User: The target is the type II secretion system protein GspE N-terminal domain-containing protein from Planctomycetota bacterium.
Target sequence: MTTRAPRMKFGQIAIMLGFVDEEQLDEALRVQRETSARGGRHKLLGLVMLELGMIDNAALIEILKRYEELESSVDETL
Starting antibody Fv, numbered sequentially along each chain: VH: QVQLVQSGAEVKKPGASVKVSCKASGYTSTNIGVVWVRQAPGQGLEWMGDLTDDGDQKFYSENFKGRVTMTRDTSTSTVYMELSSLRSEDTAVYYCARIYPIRHIIDHWGQGTLVTVSS VL: DIQMTQSPSSLSASVGDRVTITCQASQDIFFQLSWYQQKPGKAPKLLIYYAKNLADGVPSRFSGSGSGQDYTLTISSLQPEDFATYYCLQTYGDSYTFGQGTKLEIK

Co-folded model of the target and the binder:
Amino acid sequence: MTTRAPRMKFGQIAIMLGFVDEEQLDEALRVQRETSARGGRHKLLGLVMLELGMIDNAALIEILKRYEELESSVDETL
Amino acid sequence: QVQLVQSGAEVKKPGASVKVSCKASGYTSTNIGVVWVRQAPGQGLEWMGDLTDDGDQKFYSENFKGRVTMTRDTSTSTVYMELSSLRSEDTAVYYCARIYPIRHIIDHWGQGTLVTVSS
Amino acid sequence: DIQMTQSPSSLSASVGDRVTITCQASQDIFFQLSWYQQKPGKAPKLLIYYAKNLADGVPSRFSGSGSGQDYTLTISSLQPEDFATYYCLQTYGDSYTFGQGTKLEIK
Repeated sequence: MTTRAPRMKFGQIAIMLGFVDEEQLDEALRVQRETSARGGRHKLLGLVMLELGMIDNAALIEILKRYEELESSVDETL
Repeated sequence: QVQLVQSGAEVKKPGASVKVSCKASGYTSTNIGVVWVRQAPGQGLEWMGDLTDDGDQKFYSENFKGRVTMTRDTSTSTVYMELSSLRSEDTAVYYCARIYPIRHIIDHWGQGTLVTVSS
Repeated sequence: DIQMTQSPSSLSASVGDRVTITCQASQDIFFQLSWYQQKPGKAPKLLIYYAKNLADGVPSRFSGSGSGQDYTLTISSLQPEDFATYYCLQTYGDSYTFGQGTKLEIK
């Protein structure tokens, strides 16, 4: 489901924090994939979820901050 | 400490080209996203384009379409912006800045490169 | 392209004043709006991202608000070091757009 199996991804964190369920995540991933297939700038999953009304801006920021915390605790290269 | 260091000031004649370099250091990846922004004397900031960290997407402002080329040399962690067919109106400071991969925000700016175009 | 209309283009204020600067987008940009501060001869510095999130090391007197097409930067109590030009930037579209800037002068 994610390209980085040993680490939690944005979508997994969004579910863990209770902002979306698996069905919503699947829909957001489908929309992201369809948007990319049409060309233009790749949209981040969080922006897709925001546009679809699944999360609000505060939730987006909370997920992003948790994602950065988890990446920092696993990836120590700076 | 992460840094973006740009090449030095340039003086060019109209019709020439300029290629500005932006070298990244202190990053763990050699393939960072970079945005280019210019500022003419006494004027505001103008987005020129960006080269994303996913390797191959390039976006150019329509105001520069056909005159701007951005390239990357991953072996040296350097991104280049080339502006061709220079005019006096292209006199400006040219900045590069990092696009952060997770938050996709623009921060950590280079020091700027003054390009002066005069006949 | 998404147009960004920033106002005012300049303003003078005294130390301790509350200052607001606005940006209006030509369409909904879904909070994809950042605020930058630029001092003469220096590169821009990020203040606010995602409309209201304070960047690291930025004093809490800076705040951002807004949604949809309308966004605001507020300095709650102006300090002498806040003399600068301020820019908004939208990053929602395929092309990015800065506001034209607001020059803030301290009386």

Model: However plausible they seem, the structures and binding effects that follow are computed predictions, not measurements.

User: What happens with VL D94W?

Model: It is expected to reduce affinity sharply. In the starting design, our first reference, Asp94 of CDR-L3 rests against the target's Gly40 and hydrogen-bonds with Arg41. The tryptophan candidate cannot be placed reliably on the target. A bulky, uncharged ring probably fits poorly against this positively charged loop.

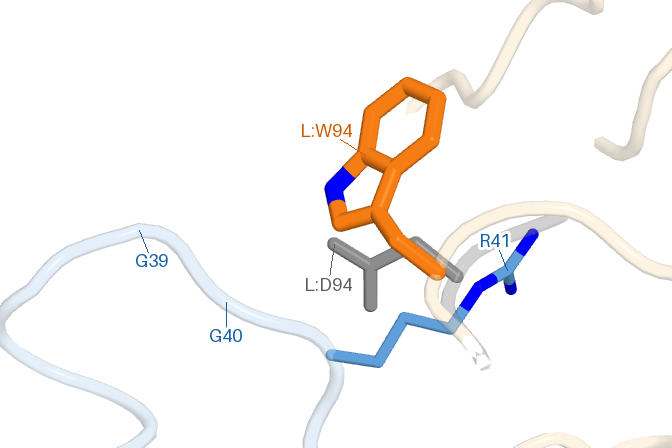
VL D94W beside the target's Gly39, Gly40 and Arg41, with the old side chain gray, the new one orange and target residues blue. Only one of the repeated predictions is pictured each time, with dashes for its possible hydrogen bonds; only those that persist from model to model count as bonds in the text.

User: How does VH R103S fare?

Model: It ranks far worse than the reference. Arg103 in CDR-H3 lies against the target's helical Glu68 and forms a salt bridge with it. With serine, no trustworthy arrangement of the complex emerges, plausibly because the side chain is too short to reach that glutamate.

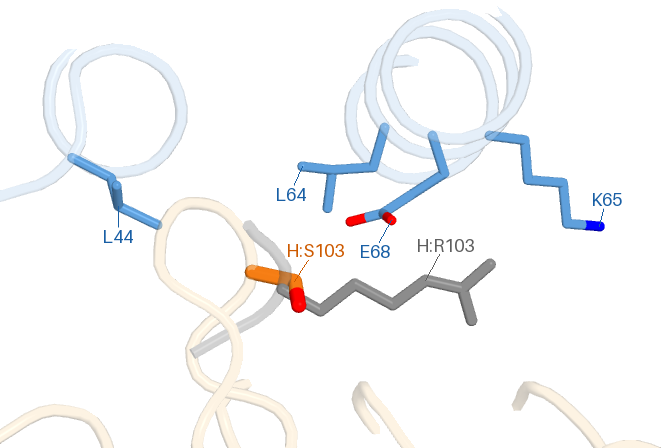
VH R103S with the target's Leu44, Leu64, Lys65 and Glu68.

User: And VL G93E?

Model: That gives a large predicted loss. Gly93 in CDR-L3 hydrogen-bonds through its backbone to the target's Arg41. Glutamate might seem a natural partner for arginine, but the modelled binding mode becomes uncertain. The loop may need glycine's small size or its freedom to adopt unusual backbone angles.

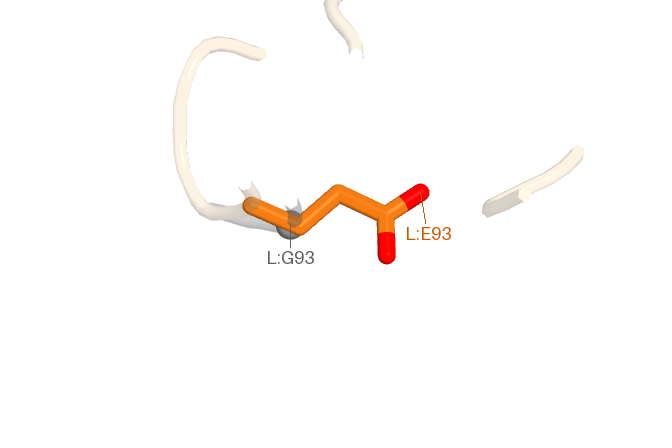
VL G93E, with no target residue near enough to be drawn.

User: What about VL Y92F?

Model: This candidate ranks worse. Tyr92 in CDR-L3 contacts the target's Leu47 and Glu51 and hydrogen-bonds to the latter. Phenylalanine stays against Glu51 and gains a backbone hydrogen bond to the target's Lys43, but loses the Glu51 bond and the Leu47 contact. Nearby, VL Gln32 gains bonds to Lys43 and Glu51, while VL Tyr50 trades the target's Leu64 for Leu47. These adjustments apparently do not make up for the missing hydroxyl.

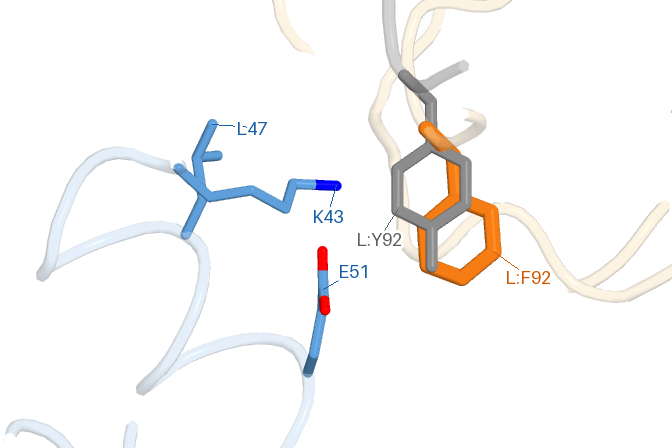
VL Y92F with the target's Lys43, Leu47 and Glu51.

User: What does VH D50Y do?

Model: Predicted affinity falls steeply. Asp50 in CDR-H2 forms a salt bridge with the target's Arg41, and the tyrosine candidate has no dependable docked structure. The mutation removes the arginine's charge partner and adds bulk, either of which could be responsible. The starting design remains the reference.

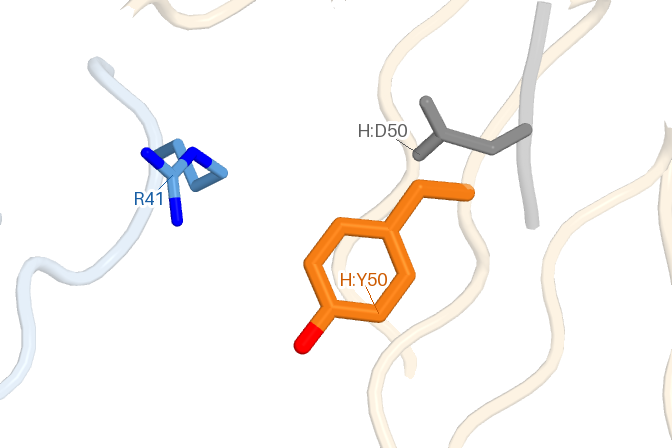
VH D50Y with the target's Arg41.

User: How does VH I102L compare?

Model: It ranks about the same, so it is not kept. Ile102 in CDR-H3 nestles against the target's Tyr67, Glu68 and Glu71, whereas leucine only grazes its Leu44 and Tyr67. Since the looser contact has no clear cost, isoleucine's exact fit seems dispensable.

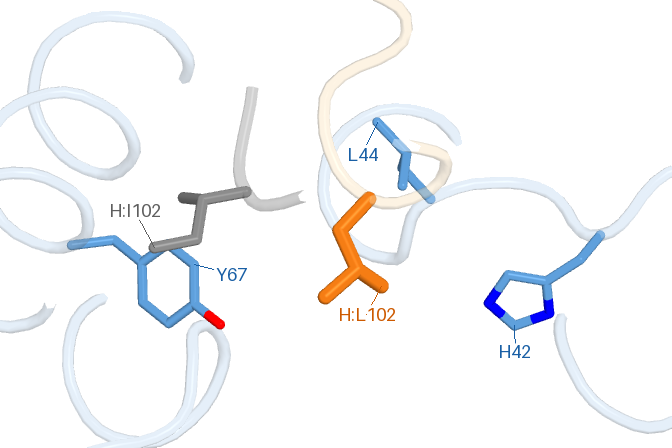
VH I102L with the target's His42, Leu44 and Tyr67, the old binder overlaid on the new pose.

User: And VH I32L?

Model: It is expected to enhance affinity, and this candidate becomes the reference. Neither isoleucine nor leucine at this CDR-H1 position makes lasting contact with the target, so the contacts do not explain the result. An indirect effect on the antibody's loops is possible, but only a guess.

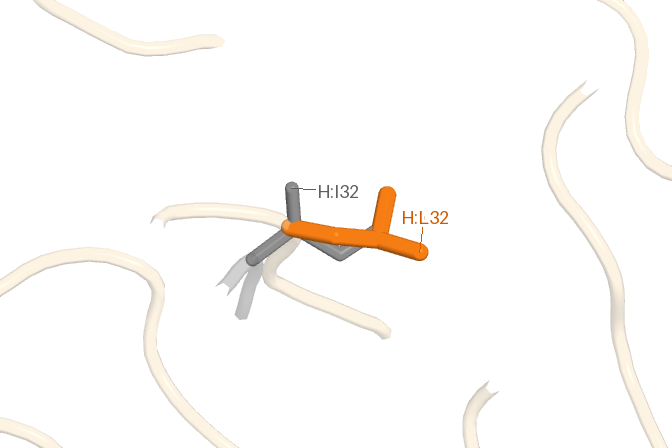
VH I32L, with no target residue within drawing range.

User: What comes of VH Q57V/VL D94E?

Model: The pair ranks far worse, and both mutations are dropped. VH Gln57 in CDR-H2 hydrogen-bonds to the backbone of the target's Gly40 and His42. Valine, shorter and nonpolar, makes no persistent contact. VL Glu94 preserves the aspartate's contact with Gly40 and its bonds to Arg41, and also leans against that arginine. Losing the glutamine is the likelier cause, but neither mutation is examined alone.

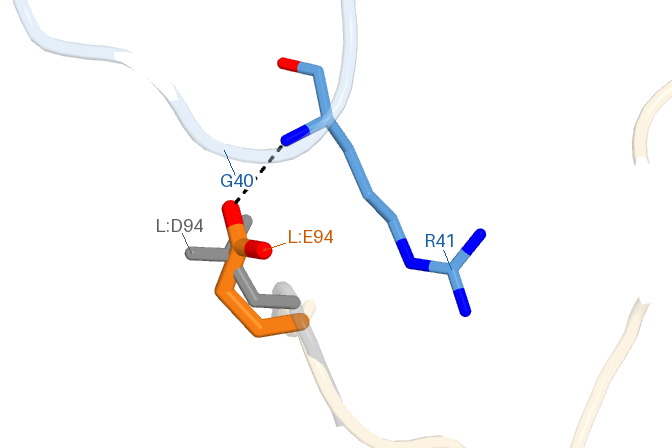
VL D94E, from the paired mutations, with the target's Gly40 and Arg41.

User: What is the effect of VL K52D?

Model: There is a predicted gain, making this the new reference. Lys52 in CDR-L2 only brushes the target's Asn57, while aspartate forms a hydrogen bond with it. A short carboxylate is well suited to accepting a bond from an asparagine amide, which may explain the improvement. Elsewhere, VH Tyr100 comes to rest against the target's Glu68.

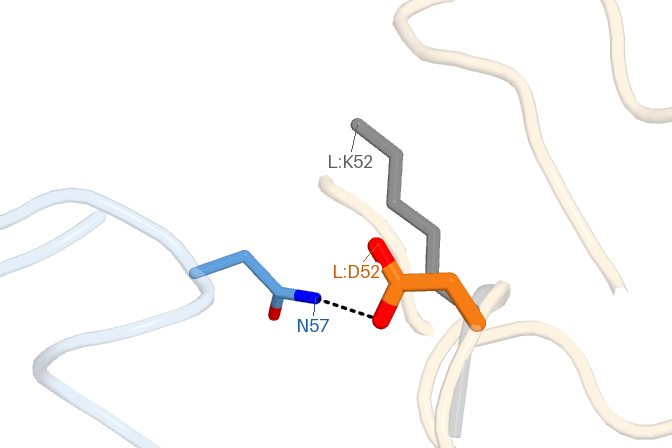
VL K52D with the target's Asn57.

User: How about VH R103Y/VL Y92H?

Model: Together they rank better, and both are carried into the reference. VH Arg103 contacts the target's Lys65 and forms its salt bridge with Glu68. Tyrosine instead lies along Leu64 and Glu68 and hydrogen-bonds to the glutamate, pairing a nonpolar face with a polar tip.

VL His92 gives up the tyrosine's contact with the target's Leu47 but keeps the contact and hydrogen bond with Glu51. It also bonds to the target's Lys43 through both backbone and side chain. Histidine can donate and accept hydrogen bonds, which should suit a site between opposite charges. In addition, VL Gln32 gains bonds to Lys43 and Glu51, and VH Gln57 settles against the target's His42. Neither mutation can be credited separately.

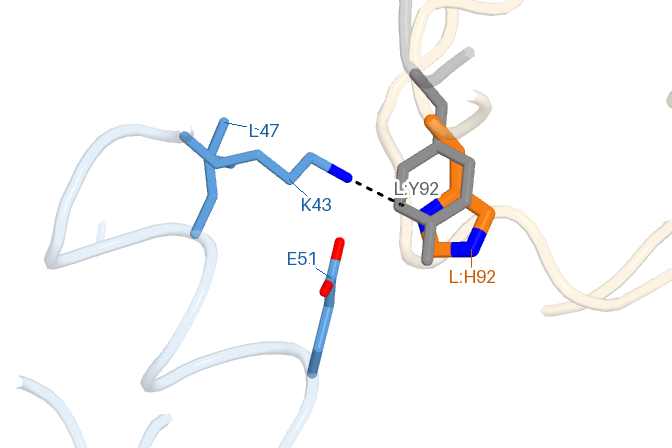
VL Y92H, from the paired mutations, with the target's Lys43, Leu47 and Glu51.

User: What does VH T52K do?

Model: Predicted affinity is essentially unchanged, and the reference stands. Thr52 in CDR-H2 skims the target's Arg41, and lysine puts a second positive charge near it. VH Gln57 no longer rests on the target's His42, nor VH Ile102 on its Glu71. The flexible lysine may be able to limit the repulsion, though the contacts do not show why it is tolerated.

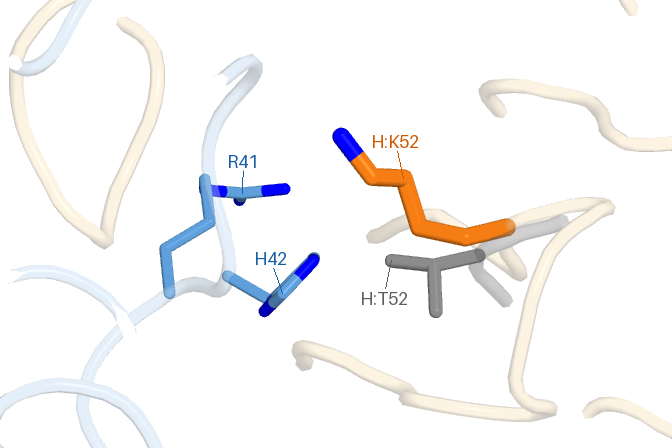
VH T52K with the target's Arg41 and His42.

User: And VH P101I?

Model: It ranks level with the reference and is not adopted. Proline and isoleucine at this CDR-H3 position both make only marginal contact with the target's Leu44. The swap adds no useful hydrophobic contact, and proline's rigidity does not appear essential.

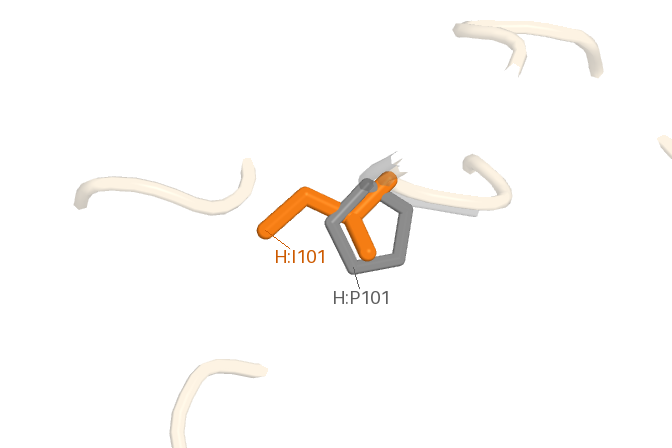
VH P101I, with no target residue close enough to appear.

User: Where does VH Y103L land?

Model: It ranks far worse. Leucine still contacts the target's Leu64 and Glu68, but cannot make tyrosine's hydrogen bond to the glutamate. VH Tyr100 also loses its bond to Glu68, VH Gln57 its close fit against the target's His42, and VL Tyr50 its contact with the target's Leu60. Hydrophobic contact alone seems insufficient here, perhaps because it leaves the carboxylate without partners.

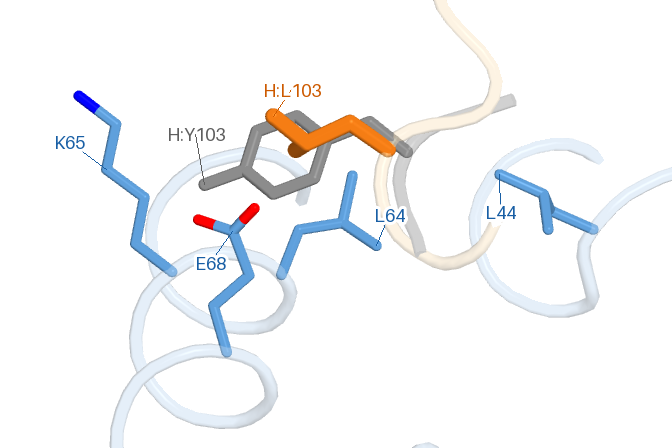
VH Y103L with the target's Leu44, Leu64, Lys65 and Glu68.

User: What about VH D54S?

Model: No real change in affinity is expected, so aspartate stays. Asp54 in CDR-H2 sits at the fringe of the target's His42, and serine has no regular contact at all. VH Gln57 also stops resting on His42. The acidic group seems to contribute little here.

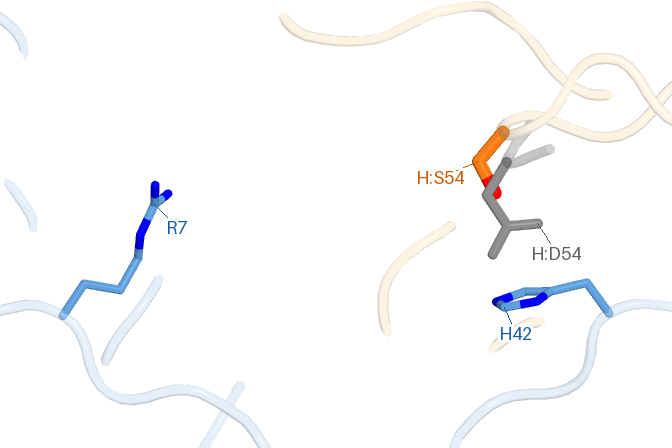
VH D54S with the target's Arg7 and His42.

User: And VH D54Y at the same position?

Model: This one also ranks about the same and is not kept. The larger ring does lie against the target's His42, but VH Gln57 loses its own close fit there, and VH Ile102 leaves the target's Glu71. These changes may cancel, or this edge of the interface may simply matter little.

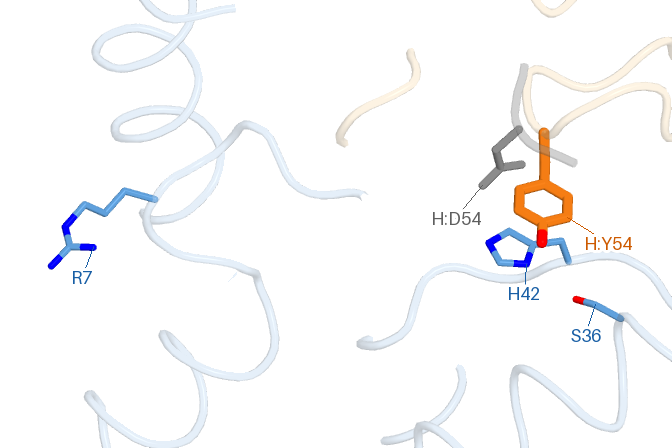
VH D54Y with the target's Arg7, Ser36 and His42.

User: How does VH Y103M fare?

Model: The result is a large predicted loss. Methionine keeps the contact with the target's Leu64 but neither touches nor bonds to Glu68. The hydrogen bond from VH Tyr100 to Glu68 disappears too, as does the backbone bond from VL Gly93 to the target's Arg41. Taken with serine and leucine, this suggests that position 103 needs both reach and a good hydrogen-bond donor, which arginine and tyrosine each offer.

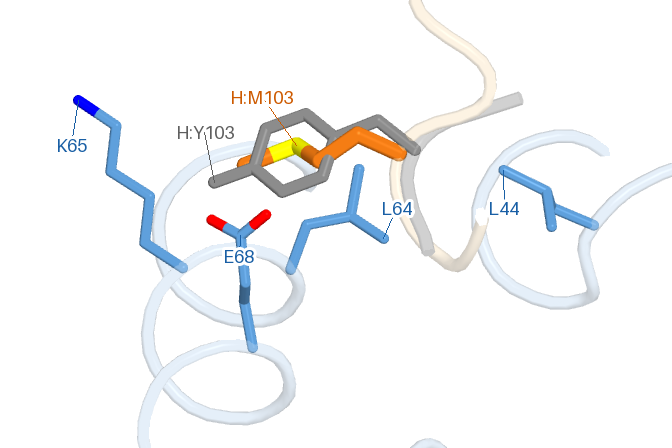
VH Y103M with the target's Leu44, Leu64, Lys65 and Glu68.

User: Which design is best overall?

Model: It is the reference carrying VH I32L/R103Y and VL K52D/Y92H. It ranks far better than the starting design, and its interface is predicted with confidence.
Final sequences: VH: QVQLVQSGAEVKKPGASVKVSCKASGYTSTNLGVVWVRQAPGQGLEWMGDLTDDGDQKFYSENFKGRVTMTRDTSTSTVYMELSSLRSEDTAVYYCARIYPIYHIIDHWGQGTLVTVSS VL: DIQMTQSPSSLSASVGDRVTITCQASQDIFFQLSWYQQKPGKAPKLLIYYADNLADGVPSRFSGSGSGQDYTLTISSLQPEDFATYYCLQTHGDSYTFGQGTKLEIK

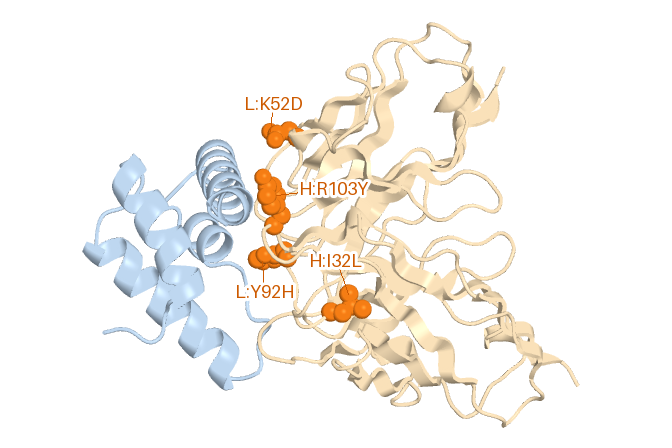
The whole final complex, with the target pale blue, the binder pale orange and side chains that differ from the start as orange spheres.

User: What does this target want from a binder?

Model: At the target's loop around Arg41, the predictions favor a close, polar fit. VH Asp50 supplies the opposite charge, VL Gly93, Asp94 and Tyr96 provide hydrogen bonds, and VH Phe59 adds an aromatic surface. VH Gln57 bonds to the loop's backbone and is probably worth keeping.

On the target's helices, they favor side chains that combine surface contact with hydrogen bonding. VH Tyr103 covers Leu64 and joins VH Tyr100 in bonding to Glu68. VL His92 and Gln32 bond to Glu51 and the loop's Lys43. VL Asp52 offers a short acceptor to Asn57, while VL Tyr50 covers the nonpolar Leu47, Leu60 and Ile61. Leucine is preferred at VH 32 for reasons that remain unclear, and VH 52, 54, 101 and 102 tolerate the substitutions examined without a predicted gain.

The predictions argue against large aromatic rings at VH 50 or VL 94, glutamate in place of VL Gly93, a ring with no polar group at VL 92, and short or purely nonpolar side chains at VH 103.